User: What is the target, and where does the binder sit?

Advisor: It is MraZ, a transcriptional regulator from Parvularcula. A helical minibinder lies against its strands and neighbouring loops, where a nonpolar patch is bordered by charged side chains. All structures and binding effects here are computed, not measured.

User: Here is the target sequence: MATVEGQVTERGDLRAAARFTGRFPGKLDTKSRVVIPTEFRQQLVAPEVYAFPSLTEDVLQLGTAEMLADLLEAIAGQDVYDEDRWLIEEEITAGVLRLAIDETGRVSLPKNLREHAKLSGPVGFAGRGRHFILADAAWLEARRLKARQAAGRHAETLRARSLPSVQSGRKS

And the starting binder, our first parent sequence: MEGLSAEEQMDAIWDAFNEVQEEGELTQEHQEVFFEAMERARREGSEAALEFLREESPELLEILEAAQ

I'm tempted to drop F35L from the panel. Would I miss a better binder?

Advisor: No, predicted binding falls sharply. The binder's F35, in helix 2, rests against target E48, R98, L99 and A100. With leucine, no reliable complex emerges, perhaps because it cannot cover that surface as the broad ring does.

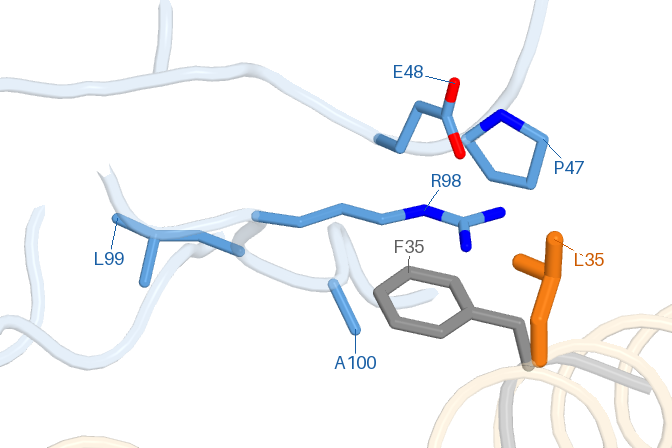
F35L overlaid on the parent pose near target E48 and R98 to A100, with the old side chain gray, the new orange and target residues blue. These views use one predicted model apiece and draw its polar contacts as dashes; the discussion ignores those that don't recur across predictions.

User: Is F34I likely to make the binder stickier?

Advisor: No, likely far less sticky. F34, also in helix 2, only grazes target A100, yet the variant has no dependable placement. So light a contact doesn't explain this; the ring may support the binder's own fold.

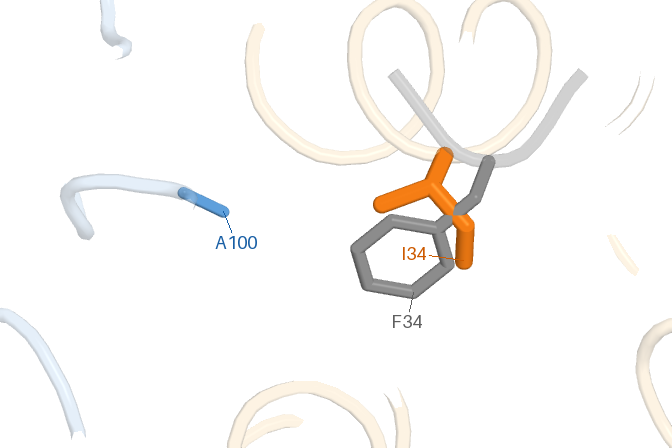
F34I beside target A100.

User: Does D15W weaken binding?

Advisor: Yes, greatly, in the prediction. D15, in helix 1, forms a salt bridge with target R33 and a hydrogen bond with S108. Tryptophan puts uncharged bulk in this polar spot, which may be why the docking becomes uncertain.

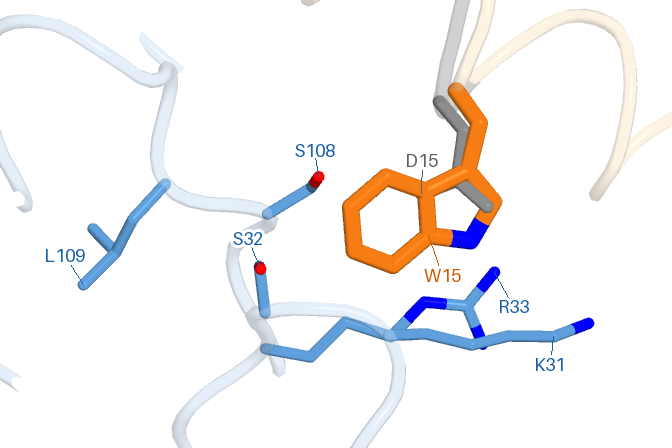
D15W overlaid on the parent pose near target R33 and S108.

User: Does the E22R variant outperform the parent sequence?

Advisor: No, it is predicted to underperform. E22, in helix 1, touches target L97 and P110 and hydrogen-bonds to the backbone of K111 and N112. Arginine leaves the pose unresolved, possibly because it brings positive charge near K111.

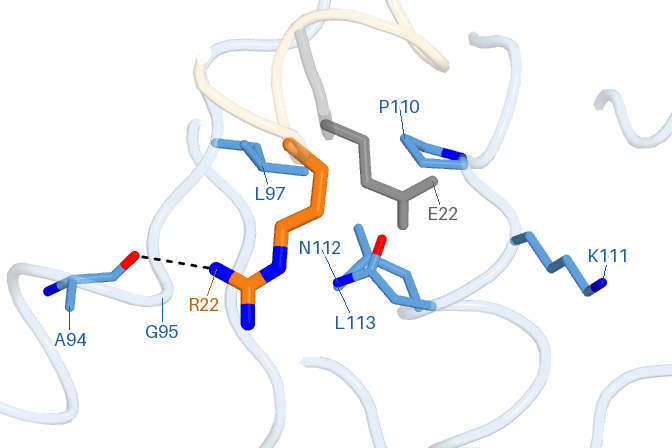
E22R near target L97, P110, K111 and N112.

User: After E19Q, does the binder bind more or less avidly?

Advisor: Far more avidly, the prediction says. E19, in helix 1, has no lasting target contact, while glutamine brushes S108 to K111 and R114. The binder's N18 gains contact with target L99 and a hydrogen bond to S108, though D15 loses its bridge to R33. Removing the charge may help this stretch settle. E19Q joins the parent sequence.

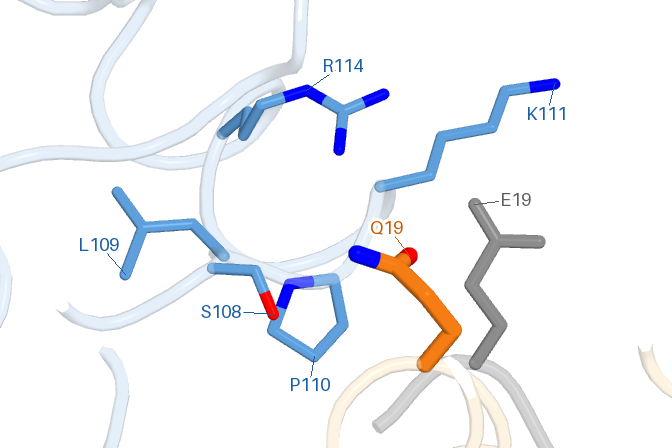
E19Q near target S108 to K111 and R114.

User: Would skipping Q19E+Q31F mean missing a better binder?

Advisor: No, computed binding drops steeply. The restored glutamate leans on target P110, and F31, in helix 2, sits against R98, which glutamine only skims. Hydrogen bonds from the binder's N18 to S108 and E22 to the K111 backbone disappear. Undoing E19Q plausibly hurts, but the effect of Q31F can't be separated out.

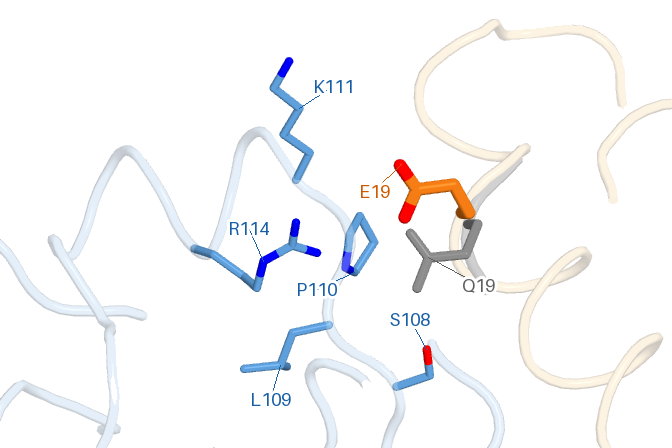
Q19E near target S108 to K111 and R114.

User: Should W14F make the binder stickier?

Advisor: No, likely much less sticky. W14, in helix 1, spans target R33, A100, D102 and R106 to S108, and hydrogen-bonds to the A100 backbone. Phenylalanine lacks the ring NH and reaches only A100, I101 and D102. Binder D15 regains R33, but it and N18 lose hydrogen bonds to S108. The smaller ring seems to fit poorly in this parent sequence.

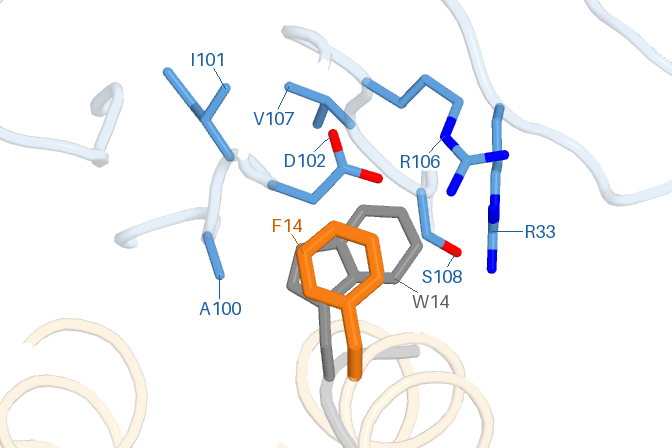
W14F near target R33, A100 to D102 and R106 to S108.

User: Does E22G weaken binding?

Advisor: No, predicted binding looks unaffected. Glycine gives up the hydrogen bonds to the target's K111 and N112 backbone, keeping only faint contacts. New links from binder Q19 to S108 and E32 to R98 may compensate, so the glutamate looks dispensable. The parent sequence keeps E22.

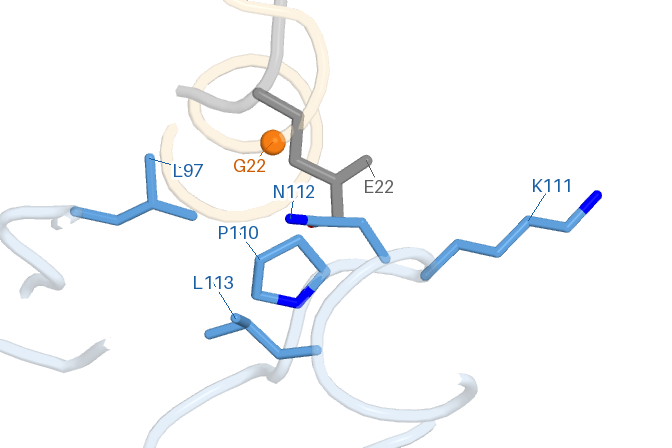
E22G near target L97 and P110 to N112.

User: Does W14F+M38A outperform the parent sequence?

Advisor: Yes, it is predicted to. F14 again covers target A100 to D102. In helix 2, M38 only skims I101 and D102, whereas alanine nestles against P47. Since W14F alone fares badly, M38A makes the difference alongside it, perhaps by letting the helix sit closer. M38A alone is untested. Both enter the parent sequence.

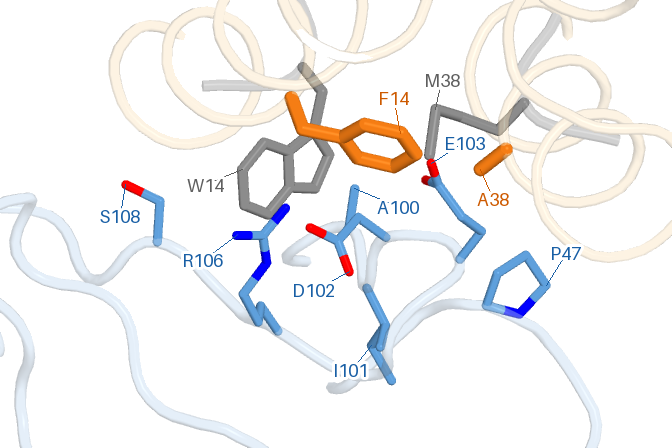
W14F+M38A near target P47 and A100 to E103.

User: After D15S+Q31S, is binding more or less avid?

Advisor: Far less avid, by prediction, with no trustworthy pose. D15 now pairs with target R33 and touches S108, while Q31 just brushes R98. Serine cannot form that salt bridge, a plausible cause, though either mutation could contribute.

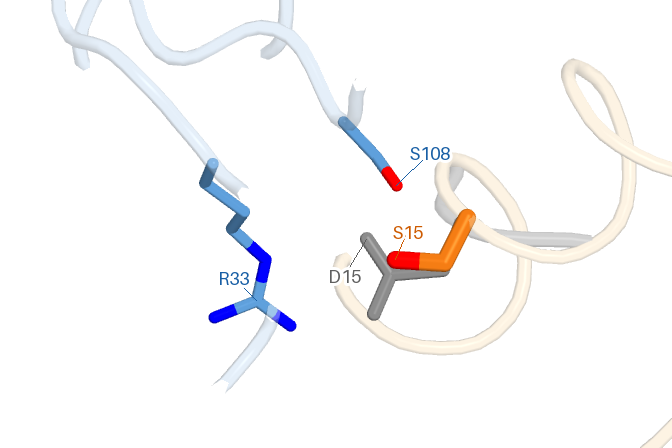
D15S overlaid on the parent pose near target R33 and S108.

User: If I drop D11T+S46A, do I miss a better binder?

Advisor: No, predicted binding declines. D11, in helix 1, forms a salt bridge with target R106 but lies near acidic D102 and E103. Threonine removes that repulsion, yet offers R106 only a hydrogen bond. In helix 3, S46 hydrogen-bonds to target E103, and alanine loses touch. Either loss could matter.

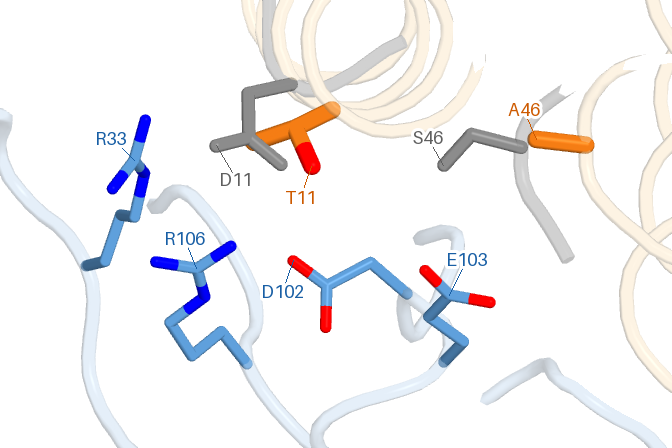
D11T+S46A near target D102, E103 and R106.

User: Is N18R likely to make it stickier?

Advisor: No, likely far less so. The binder's N18 fits against target L99 and S108 and hydrogen-bonds to the backbone of A100 and S108. The arginine variant finds no convincing placement; its long, charged chain probably can't replace a compact amide there.

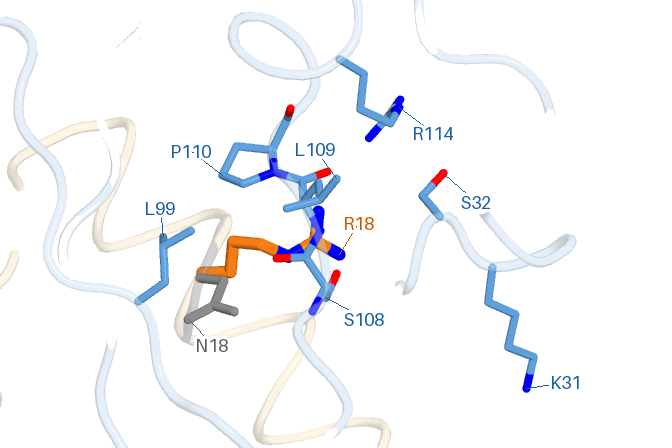
N18R overlaid on the parent pose near target L99, S108 and P110.

User: Does F14M weaken binding?

Advisor: Yes, substantially, as modelled. Methionine keeps target D102 but loses A100 and I101. The binder's F17 also leaves A100, and S46 loses its bond to E103. A rigid ring may brace this region better than a flexible chain.

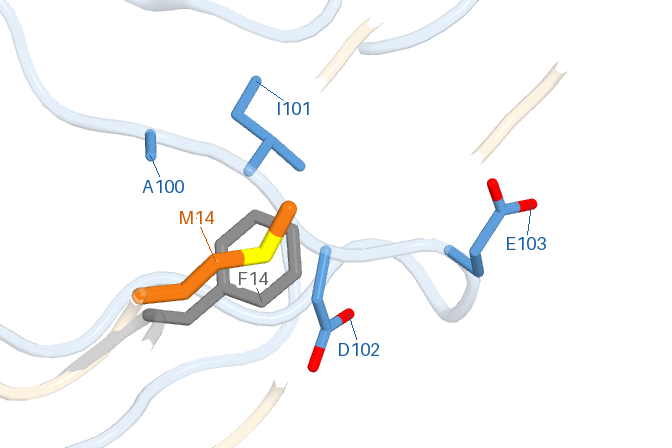
F14M near target A100 to E103.

User: Does D15N+E22L outperform the parent sequence?

Advisor: No, it falls far short in the prediction. N15 still touches target S108 but loses the R33 bridge. L22 still touches P110 and N112 but makes no hydrogen bonds. Binder D11 picks up target K31 and R33, evidently not enough. The earlier tolerance of E22G makes D15N the likelier culprit, though that is unproven.

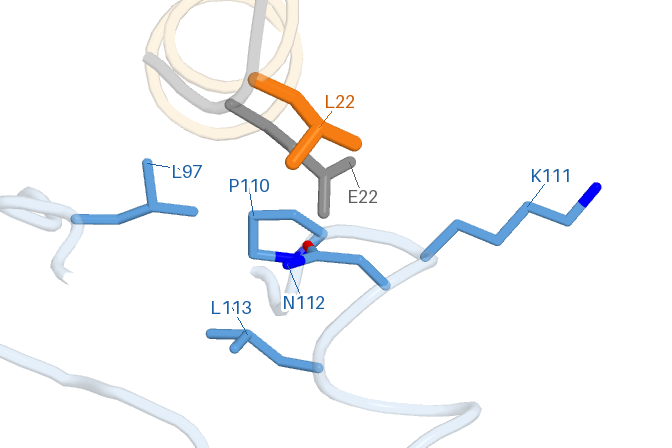
E22L near target L97 and P110 to N112.

User: After F35Y+R42I, does it bind more or less avidly?

Advisor: Much less avidly, the modelling suggests, and no clear binding mode remains. Tyrosine adds a hydroxyl where F35 meets target E48 and R98 to A100, which might crowd the fit. Isoleucine replaces helix 2's R42, which only grazes target R41 and E103. Neither can be blamed alone.

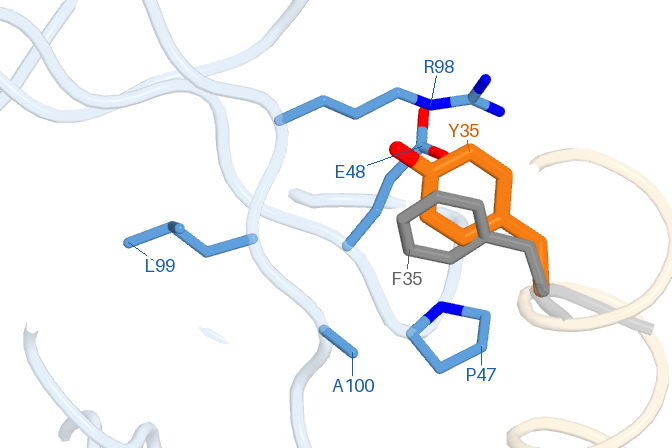
F35Y overlaid on the parent pose near target E48 and R98 to A100.

User: Would leaving out D11L cost me a better binder?

Advisor: No, expected binding falls a long way, and the pose is uncertain. Leucine can offer target R106 neither a salt bridge nor a hydrogen bond. This charged corner seems to need a polar partner, despite the nearby acids.

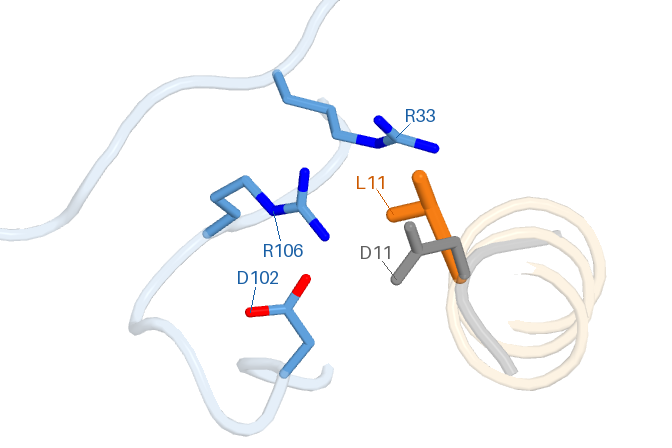
D11L overlaid on the parent pose near target R33, D102 and R106.

User: Is F17E likely to add stickiness?

Advisor: No, it likely removes a great deal. F17, in helix 1, lies against target A100. The glutamate variant doesn't dock reliably, probably because burying a charge against a methyl group is costly.

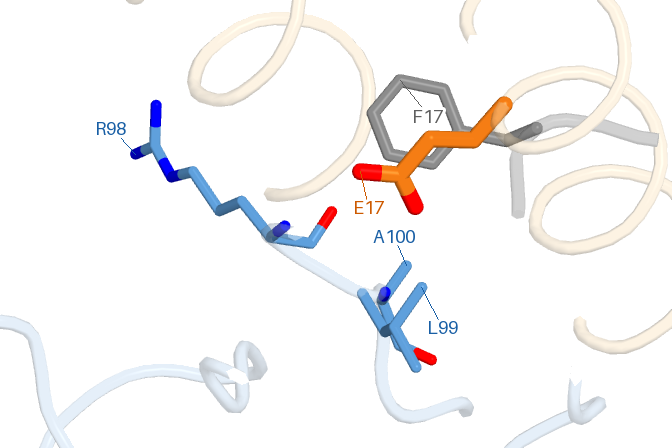
F17E overlaid on the parent pose near target R98 to A100.

User: Does F14K+Q31K weaken binding?

Advisor: Yes, predicted binding collapses, leaving no credible pose. K14 might pair with target D102, but it removes the ring covering A100 and I101. K31 puts positive charge near target R98. Both are plausible liabilities.

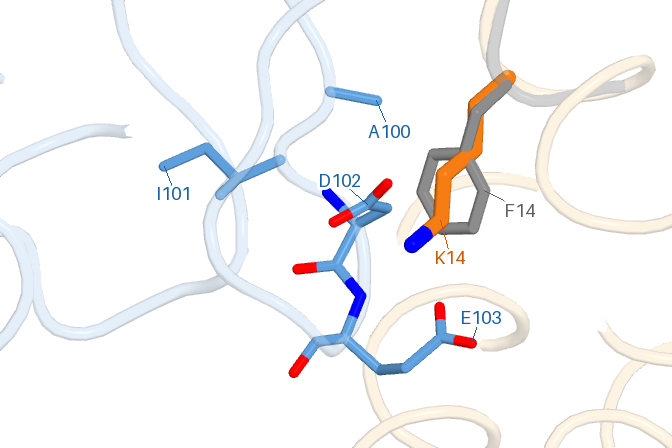
F14K overlaid on the parent pose near target A100 to E103.

User: Does S46V outperform the parent sequence?

Advisor: Yes, it is predicted to bind better. Serine's hydrogen bond to target E103 gives way to valine resting against that residue. Nonpolar contact, perhaps with the glutamate's carbon chain, seems to outweigh an exposed hydrogen bond. S46V is carried forward.

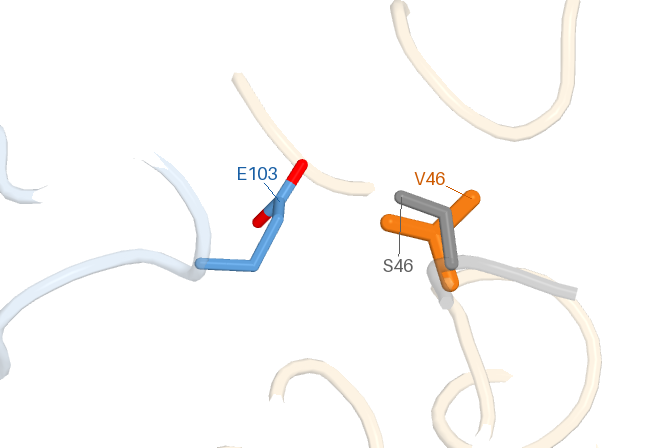
S46V beside target E103.

User: Which design comes out best overall?

Advisor: The one carrying W14F+E19Q+M38A+S46V, predicted to bind far better than the start, with a confidently modelled interface.

Its sequence is: MEGLSAEEQMDAIFDAFNQVQEEGELTQEHQEVFFEAAERARREGVEAALEFLREESPELLEILEAAQ

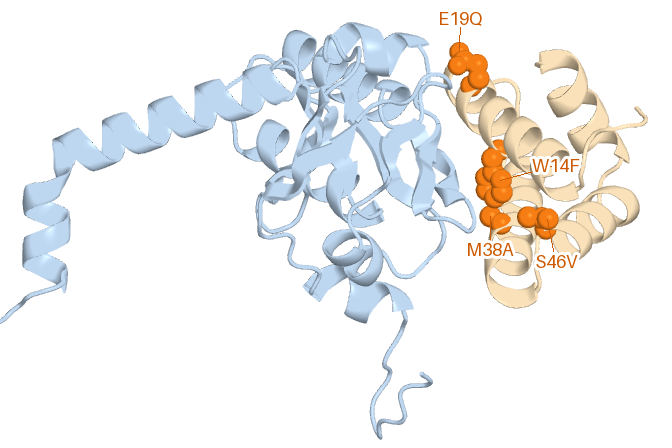
The whole final complex, with the target pale blue, the binder pale orange and side chains that differ from the start as orange spheres.

User: So what does this target want from a binder?

Advisor: The predictions favor phenylalanines at binder positions 14, 17, 34 and 35, gathered around target A100. F14 pays off when paired with the small A38, which meets target P47.

Around that core, they favor aspartates at binder 11 and 15 for target R106 and R33, a compact asparagine at 18 for the target backbone, neutral glutamine at 19, and valine at 46 against target E103. Binder position 22 tolerates glycine as well as glutamate.

They disfavor replacing the core rings with aliphatic or charged side chains, removing either aspartate's charge, restoring glutamate at 19, and placing arginine at 18 or 22.